Client: A leucine sits on a helix of my target, an esterase from Gammaproteobacteria, with glutamates nearby. I have an 85-residue minibinder for that site.

The target is: MKPLLVYLHGLNSSSQSRKAIQTVEYVQQHHMEVELWVPDLPVFPSDIIQCLQSHLKKSINQRDIYIIGSSLGGFLGTWLLDWLVNNRHQQKVRLVLINPAVVPHERFEAFLGPQKNYHTGADWVMTEEYVEQLLLLEVEPAPSPENTLLLVQTGDETLDYRLAVDKYKECRAIVQEGGTHAFDHFEDILPEVFDFLTSV

The starting binder is: SAVEALIAELSRRYSVRIRRRFRNGYLFEVTDASGRLVNALALPDSDRVRIQVFRLANGRFASVGAPAEDFKDEALALVEEMLRR

Predicted starting complex, target first:
Amino acid sequence: MKPLLVYLHGLNSSSQSRKAIQTVEYVQQHHMEVELWVPDLPVFPSDIIQCLQSHLKKSINQRDIYIIGSSLGGFLGTWLLDWLVNNRHQQKVRLVLINPAVVPHERFEAFLGPQKNYHTGADWVMTEEYVEQLLLLEVEPAPSPENTLLLVQTGDETLDYRLAVDKYKECRAIVQEGGTHAFDHFEDILPEVFDFLTSV
Amino acid sequence: SAVEALIAELSRRYSVRIRRRFRNGYLFEVTDASGRLVNALALPDSDRVRIQVFRLANGRFASVGAPAEDFKDEALALVEEMLRR
């Protein structure tokens, strides 16, 4: 079976994020032999976990799995890698993290209350239970560090990149000076991303 | 505390690993002899104590709250049910 490539978007985002679109375009332009899954993630962590497990359970021990996660999607991607390890998935797994969230539960008290999705405009409410569910999903330490590539830009205005550098200190990392939370010039690093994902 | 009493009781029956200590609570793992695993977060909630339990294998969350004197028994029952599911 072809490798499965999963893209996990961040908080209040969707499958229409610019980086998700750039990833899909890279795969198409280079005629890569992968199956793409770029879901619109459900809002609440319990629904996200059900979505990921339901979609991926038939891929366990059947195919290579590549995961790209941005921001909160990086936190979720780290959880997903741990879940695959705990299910004894034998085929190759690779995780790429883009400006990942590390301890979103500690930061989210300022985010409690009304929220709006950047792409759909949908209103929702971030509750204490949402934050508690993220805490229950935290993986410590970073799982399978040889299978993880960390990408951060030090100019990230939303998250402290040093938290990610510390959590993923056993992993390969590309730390770029400057940039933004959105990850400036993401299209330029895609060759390195795919070199890592497809490496033997 | 009621949370510490729960953790002590669980430790007599299962493998318990403390993940985080908060000033008012604990995040911990419970693993039984067959390898079934849950994560649990136990916190004070006003005049009650609350626990939320997550089972990795099936992706399910469940919770219960109780007064401190009833909490250990209520929380133990929830943890054991979540391990069995």

How do they meet?

Consultant: Every structure and binding verdict here comes from computation, not experiment. That leucine is the target's Leu136, which forms a nonpolar patch with Leu135 and Leu137. The binder's strands cover the patch with Phe22, Leu27, Leu41, Phe54 and Phe61, while its Arg20 and Arg50 pair with target glutamates.

Client: The first round puts isoleucine in place of the binder's Arg20 and threonine in place of Gly59. How should that rank against the start?

Consultant: Far below it in predicted binding. Arg20 forms salt bridges with target Glu106 and Glu138, and the backbone of Gly59 hydrogen-bonds to target Gln50. The variant cannot be placed reliably on the target. Lost charge pairing is a plausible cause, but either change could be responsible.

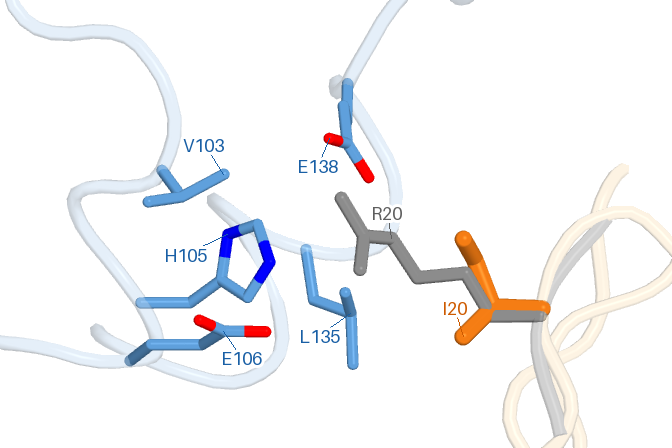
Isoleucine in place of Arg20, laid onto the earlier pose near target Glu106 and Glu138, with the old side chain gray, the new one orange and target residues blue. The close-ups each come from a single predicted structure, whose polar contacts are dashed; a bond that most other predictions lack is treated as absent in the text.

Client: Does arginine in place of Gln52 do anything to binding?

Consultant: Yes, it is predicted to weaken it. On the fourth strand, Gln52 hydrogen-bonds to target Glu132 and rests against Leu136. Arginine keeps the leucine contact and forms salt bridges with target Glu129 and Glu132. That looks favorable, so the contacts don't explain the loss.

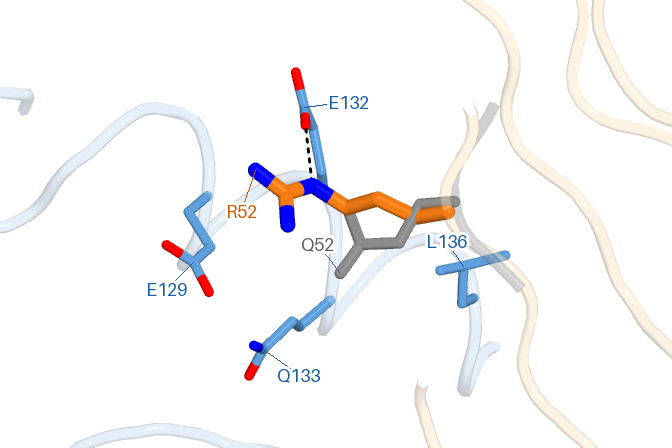
Arginine in place of Gln52, beside target Glu129, Glu132 and Leu136.

Client: Would methionine in place of Arg50 make the binder worse or better?

Consultant: Much worse, by prediction. Arg50, also on the fourth strand, pairs with target Glu132, and with methionine no dependable bound arrangement emerges. Methionine is long and flexible but neutral, which suggests that the charge matters here. The start remains our working design.

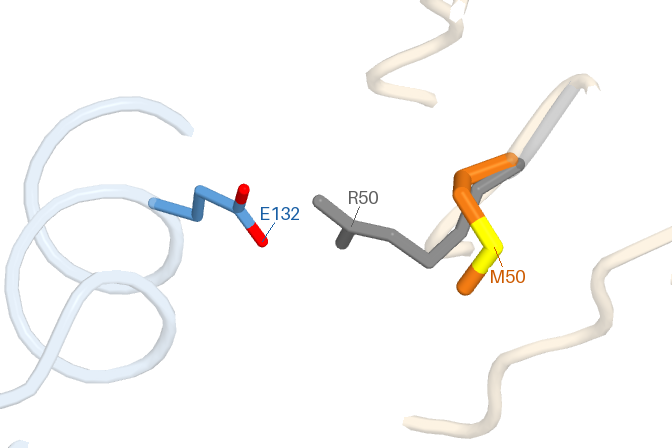
Methionine in place of Arg50, overlaid on the earlier pose beside target Glu132.

Client: Where does arginine in place of Gln52 rank when it comes with glutamate in place of Gly65?

Consultant: Above the working design in predicted binding, so both changes carry forward. Arg52 again reaches target Glu129, Glu132 and Leu136. Position 65, on the fifth strand, has no lasting target contact before or after. Since Arg52 alone loses ground, Glu65 makes the difference in this pairing, though the contacts don't show how.

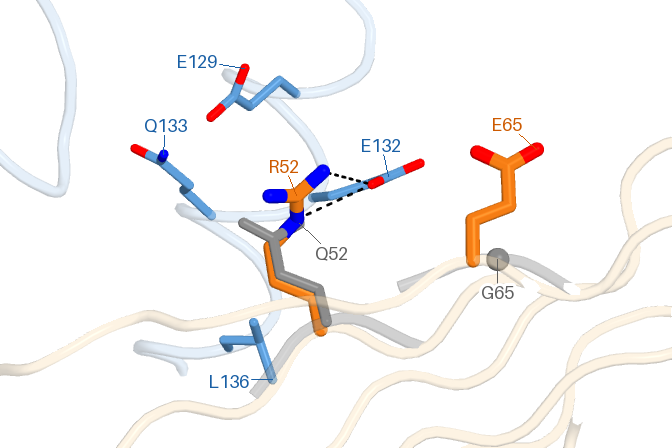
Arginine in place of Gln52 and glutamate in place of Gly65, with target Glu129, Glu132 and Leu136.

Client: Does arginine in place of Phe54 have any effect?

Consultant: Yes, it sharply weakens predicted binding. From the fourth strand, Phe54 nestles against target Ile49, Trp79, Leu136 and Leu137. The arginine variant has no trustworthy placement, probably because a charged group is costly to bury among those nonpolar side chains.

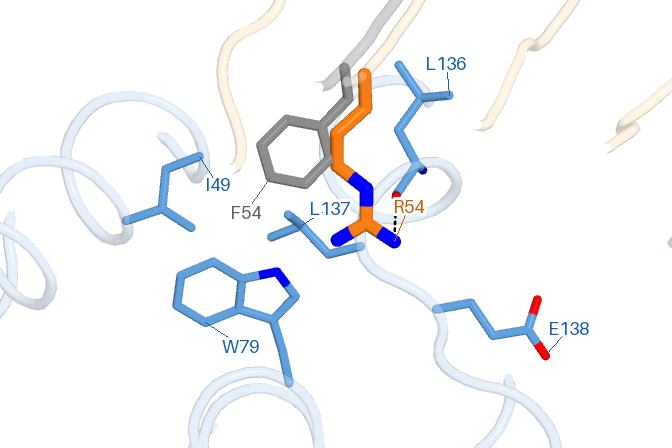
Arginine in place of Phe54, with target Ile49, Trp79, Leu136 and Leu137.

Client: Hypothetically, would arginine in place of Pro44 hurt or help?

Consultant: It is predicted to help, and it joins the working design. Neither residue at this third-strand position keeps a contact with the target, so the interface offers no direct explanation. Arginine might suit a strand better than proline, or its charge might complement the acidic site from a distance.

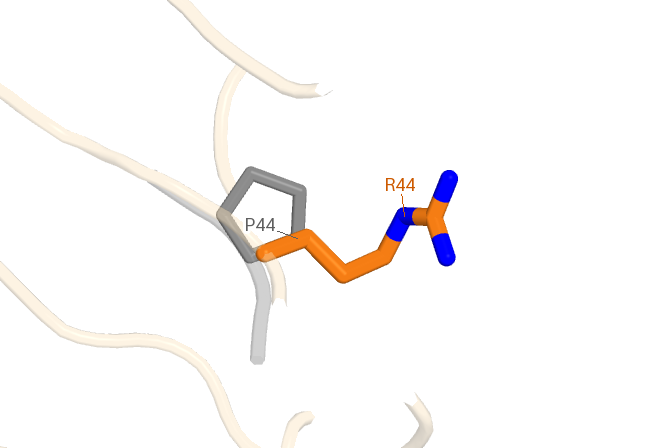
Arginine in place of Pro44, with no target residue close enough to be drawn.

Client: How does glutamine in place of Phe61 compare with that new working design?

Consultant: Its computed binding falls far below. Phe61, on the fifth strand, lies against target Ser46, Gln133, Leu136 and Leu137. With glutamine, the binder's position becomes uncertain. A smaller, polar side chain presumably cannot cover the leucines as the ring does.

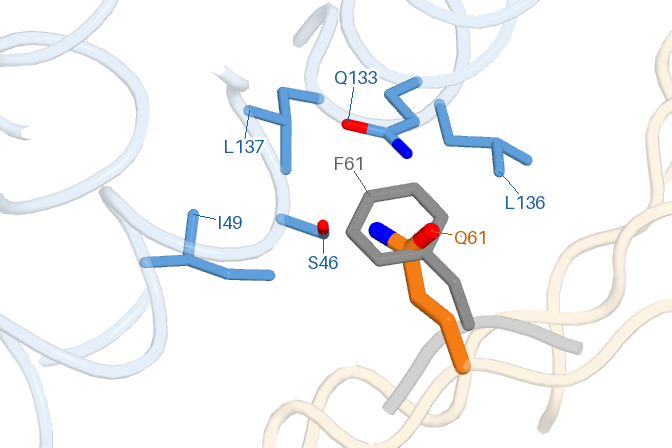
Glutamine in place of Phe61, with target Ser46, Gln133, Leu136 and Leu137.

Client: Do tyrosine in place of Arg52 and tyrosine in place of Phe54 together alter binding?

Consultant: Yes, they are expected to weaken it greatly. Tyr52 touches target Leu136 and hydrogen-bonds to Glu132, but the salt bridges to Glu129 and Glu132 disappear. Tyr54 still meets target Ile49, Leu136 and Leu137, while trading its packing against Trp79 for a hydrogen bond. The binder's Arg50 also loses a bridge to target Glu128 that the working design has. The new hydrogen bonds seem poor compensation, though the blame can't be divided.

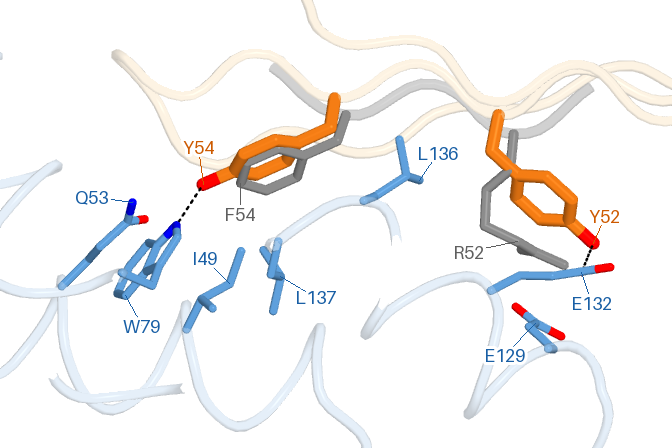
Tyrosines in place of Arg52 and Phe54, with target Trp79, Glu129, Glu132 and Leu136.

Client: Would tryptophan in place of Leu27 make binding worse or better?

Consultant: Far worse, according to the prediction. Leu27, on the second strand, sits against target Leu135 and Leu136. Tryptophan keeps Leu135 but touches Glu138 instead of Leu136. The bulky ring appears not to fit where leucine does.

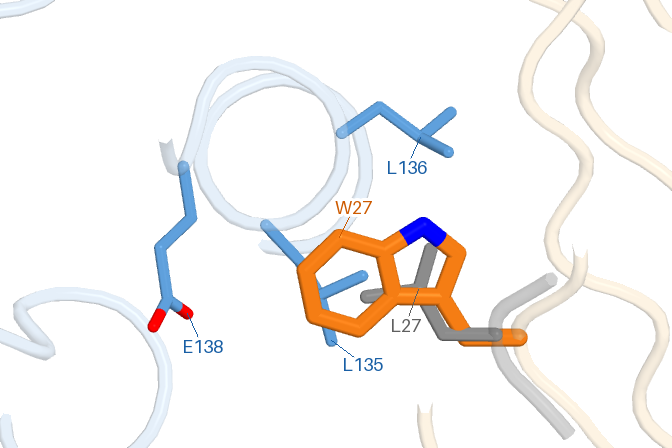
Tryptophan in place of Leu27, beside target Leu135, Leu136 and Glu138.

Client: How should I rank histidine in place of Arg50 with tyrosine in place of Phe61?

Consultant: Far beneath the working design in modelled binding, with no convincing complex. Arg50 bridges to target Glu128 and Glu132, which a shorter, mostly neutral histidine is unlikely to manage. Tyrosine adds a hydroxyl to the ring that covers target Leu136 and Leu137. Either or both could be at fault.

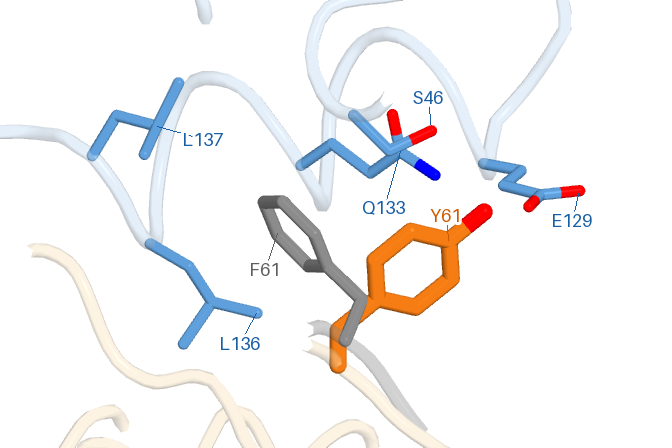
Tyrosine in place of Phe61, superimposed on the earlier pose near target Ser46, Gln133, Leu136 and Leu137.

Client: Does anything happen with serine in place of Leu56 and glutamine in place of Arg85?

Consultant: Yes, predicted binding strengthens, and both enter the working design. Leu56, in a binder loop, leans on target Trp79, Trp83 and Asn86. Serine instead hydrogen-bonds to Trp79 and, through its backbone, to target Gln53. The binder's Gly59 gains a backbone bond to Gln53 too. Position 85 makes no persistent contact either way. A smaller residue may let the loop settle closer, but this round doesn't isolate serine's contribution.

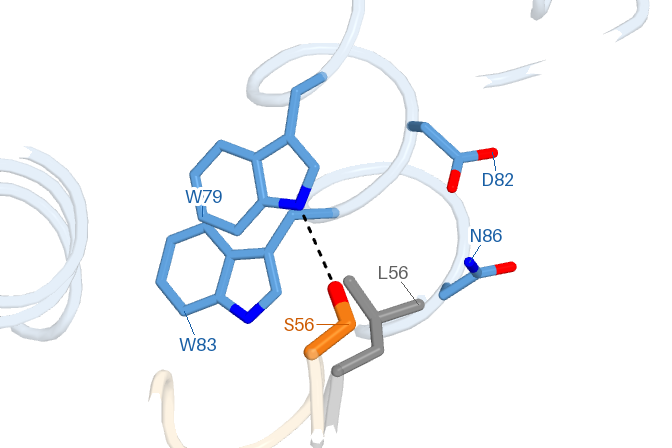
Serine in place of Leu56, with target Trp79, Trp83 and Asn86.

Client: Would tyrosine in place of Ala57 and histidine in place of Asn58 leave the binder better or worse off?

Consultant: Much worse off, as modelled. In that same loop, Ala57 only grazes target Gln53 and Trp83, and the backbone of Asn58 bonds to target Gln50. The variant finds no clear docking position. Larger rings might crowd or reshape the loop, but their separate effects are unknown.

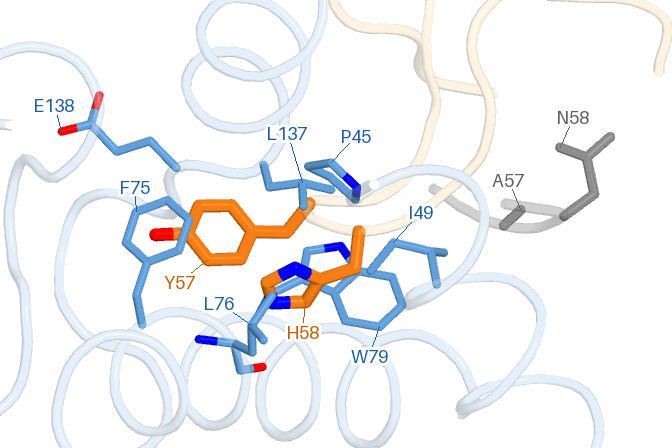
Tyrosine in place of Ala57 and histidine in place of Asn58, laid onto the earlier pose near target Ile49, Phe75, Trp79 and Leu137.

Client: Where do serine in place of Arg20 and threonine in place of Gly59 put the design?

Consultant: Far below the working design in expected binding, and its placement is unresolved. Serine cannot reproduce the salt bridges from the first strand to target Glu106 and Glu138. Threonine adds bulk where the glycine backbone bonds to target Gln50 and Gln53. As in the first round, the causes are entangled.

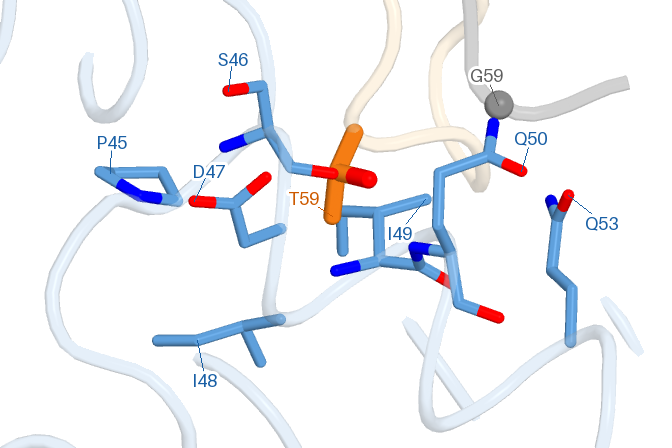
Threonine in place of Gly59, overlaid on the earlier pose near target Ile49, Gln50 and Gln53.

Client: Does isoleucine in place of Phe54, with threonine in place of Gly59, shift binding at all?

Consultant: Yes, it weakens it in the prediction. Ile54 keeps target Leu136 but lets go of Ile49, Trp79 and Leu137. Thr59 presses against target Ile49, Gln53 and Trp79 and hydrogen-bonds to Gln50 and Gln53. The binder's Phe61 picks up Ile49, while its Ser56 loses the bonds to Gln53 and Trp79. The gains apparently don't cover the losses. Still, Thr59 can be accommodated here, which hints that losing Arg20 matters in the earlier pairings.

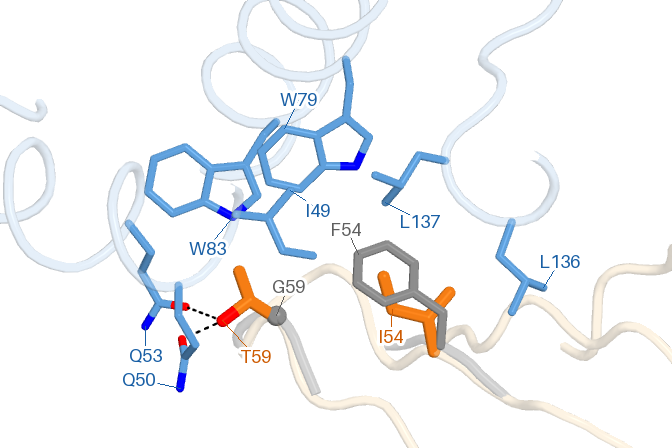
Isoleucine in place of Phe54 and threonine in place of Gly59, with target Ile49, Gln50, Gln53, Trp79 and Leu136.

Client: Would arginine in place of Phe61 be better or worse?

Consultant: Far worse in computed binding, with no credible fit to the target. Arginine is large, yet it fares poorly just as glutamine does. That suggests target Leu136 and Leu137 need a nonpolar partner here, and size alone won't do.

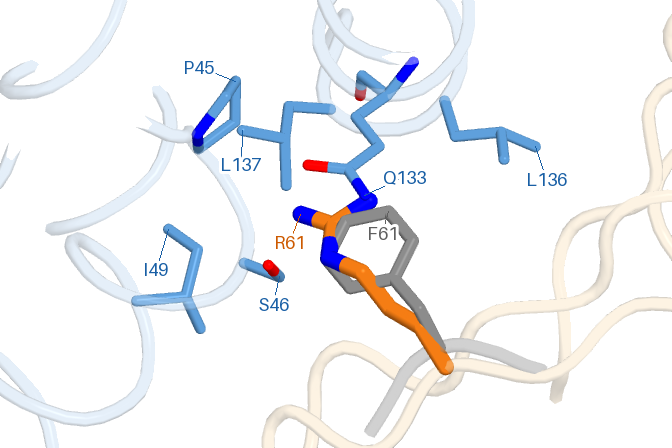
Arginine in place of Phe61, superimposed on the earlier pose near target Ser46, Gln133, Leu136 and Leu137.

Client: How do tryptophan in place of Phe22 and histidine in place of Phe61 rank?

Consultant: Far below the working design, by prediction, and the bound geometry is uncertain. Phe22, on the first strand, rests on target Leu135, where tryptophan may be too bulky. Histidine offers target Leu136 and Leu137 a smaller, more polar ring than Phe61. Neither change can be singled out.

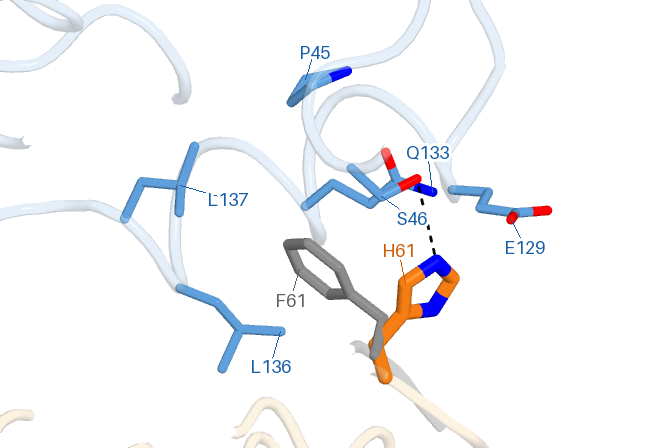
Histidine in place of Phe61, with target Ser46, Gln133, Leu136 and Leu137.

Client: Which design comes out best overall?

Consultant: The one carrying Arg44, Arg52, Ser56, Glu65 and Gln85. It is predicted to bind far better than the start, and its interface is modelled with confidence.

Its sequence is: SAVEALIAELSRRYSVRIRRRFRNGYLFEVTDASGRLVNALALRDSDRVRIRVFRSANGRFASVEAPAEDFKDEALALVEEMLRQ

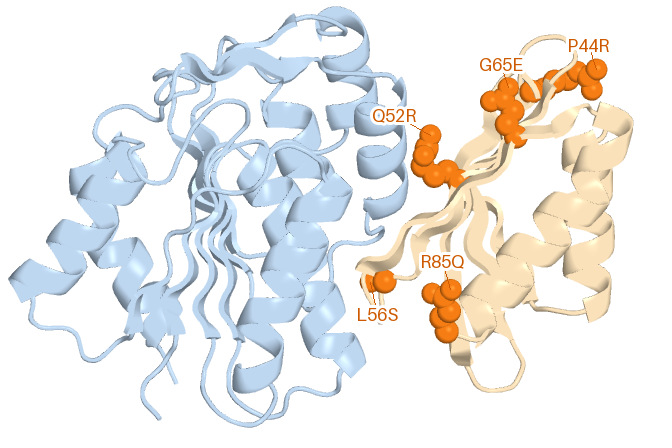
The whole final complex, with the target pale blue, the binder pale orange and the side chains that differ from the start as orange spheres.

Client: So what does this target want from a binder?

Consultant: The predictions favor a closely fitted nonpolar center. The binder's Phe22, Leu27 and Leu41 cover the target's Leu135 and Leu136 between them, while Phe54 and Phe61 cover Leu136 and Leu137, with Phe54 also reaching target Ile49 and Trp79.

Around that center they favor positive charge: binder Arg20 facing target Glu106 and Glu138, and Arg50 facing Glu128 and Glu132. The binder's Arg52 pairs with target Glu129 and Glu132, but comes out ahead only alongside Glu65. At the loop, the best design has compact residues, with Ser56, Asn58 and Gly59 sharing the hydrogen bonds to target Gln50, Gln53 and Trp79.

The predictions argue against polar or charged replacements for Phe54 and Phe61, tryptophan at position 27 and neutralizing Arg50. Less certainly, because those changes come in pairs, they argue against removing Arg20 or putting bulky residues in the loop. Binder positions 44 and 65 also deserve attention, since arginine and glutamate there improve predicted binding without any lasting contact with the target.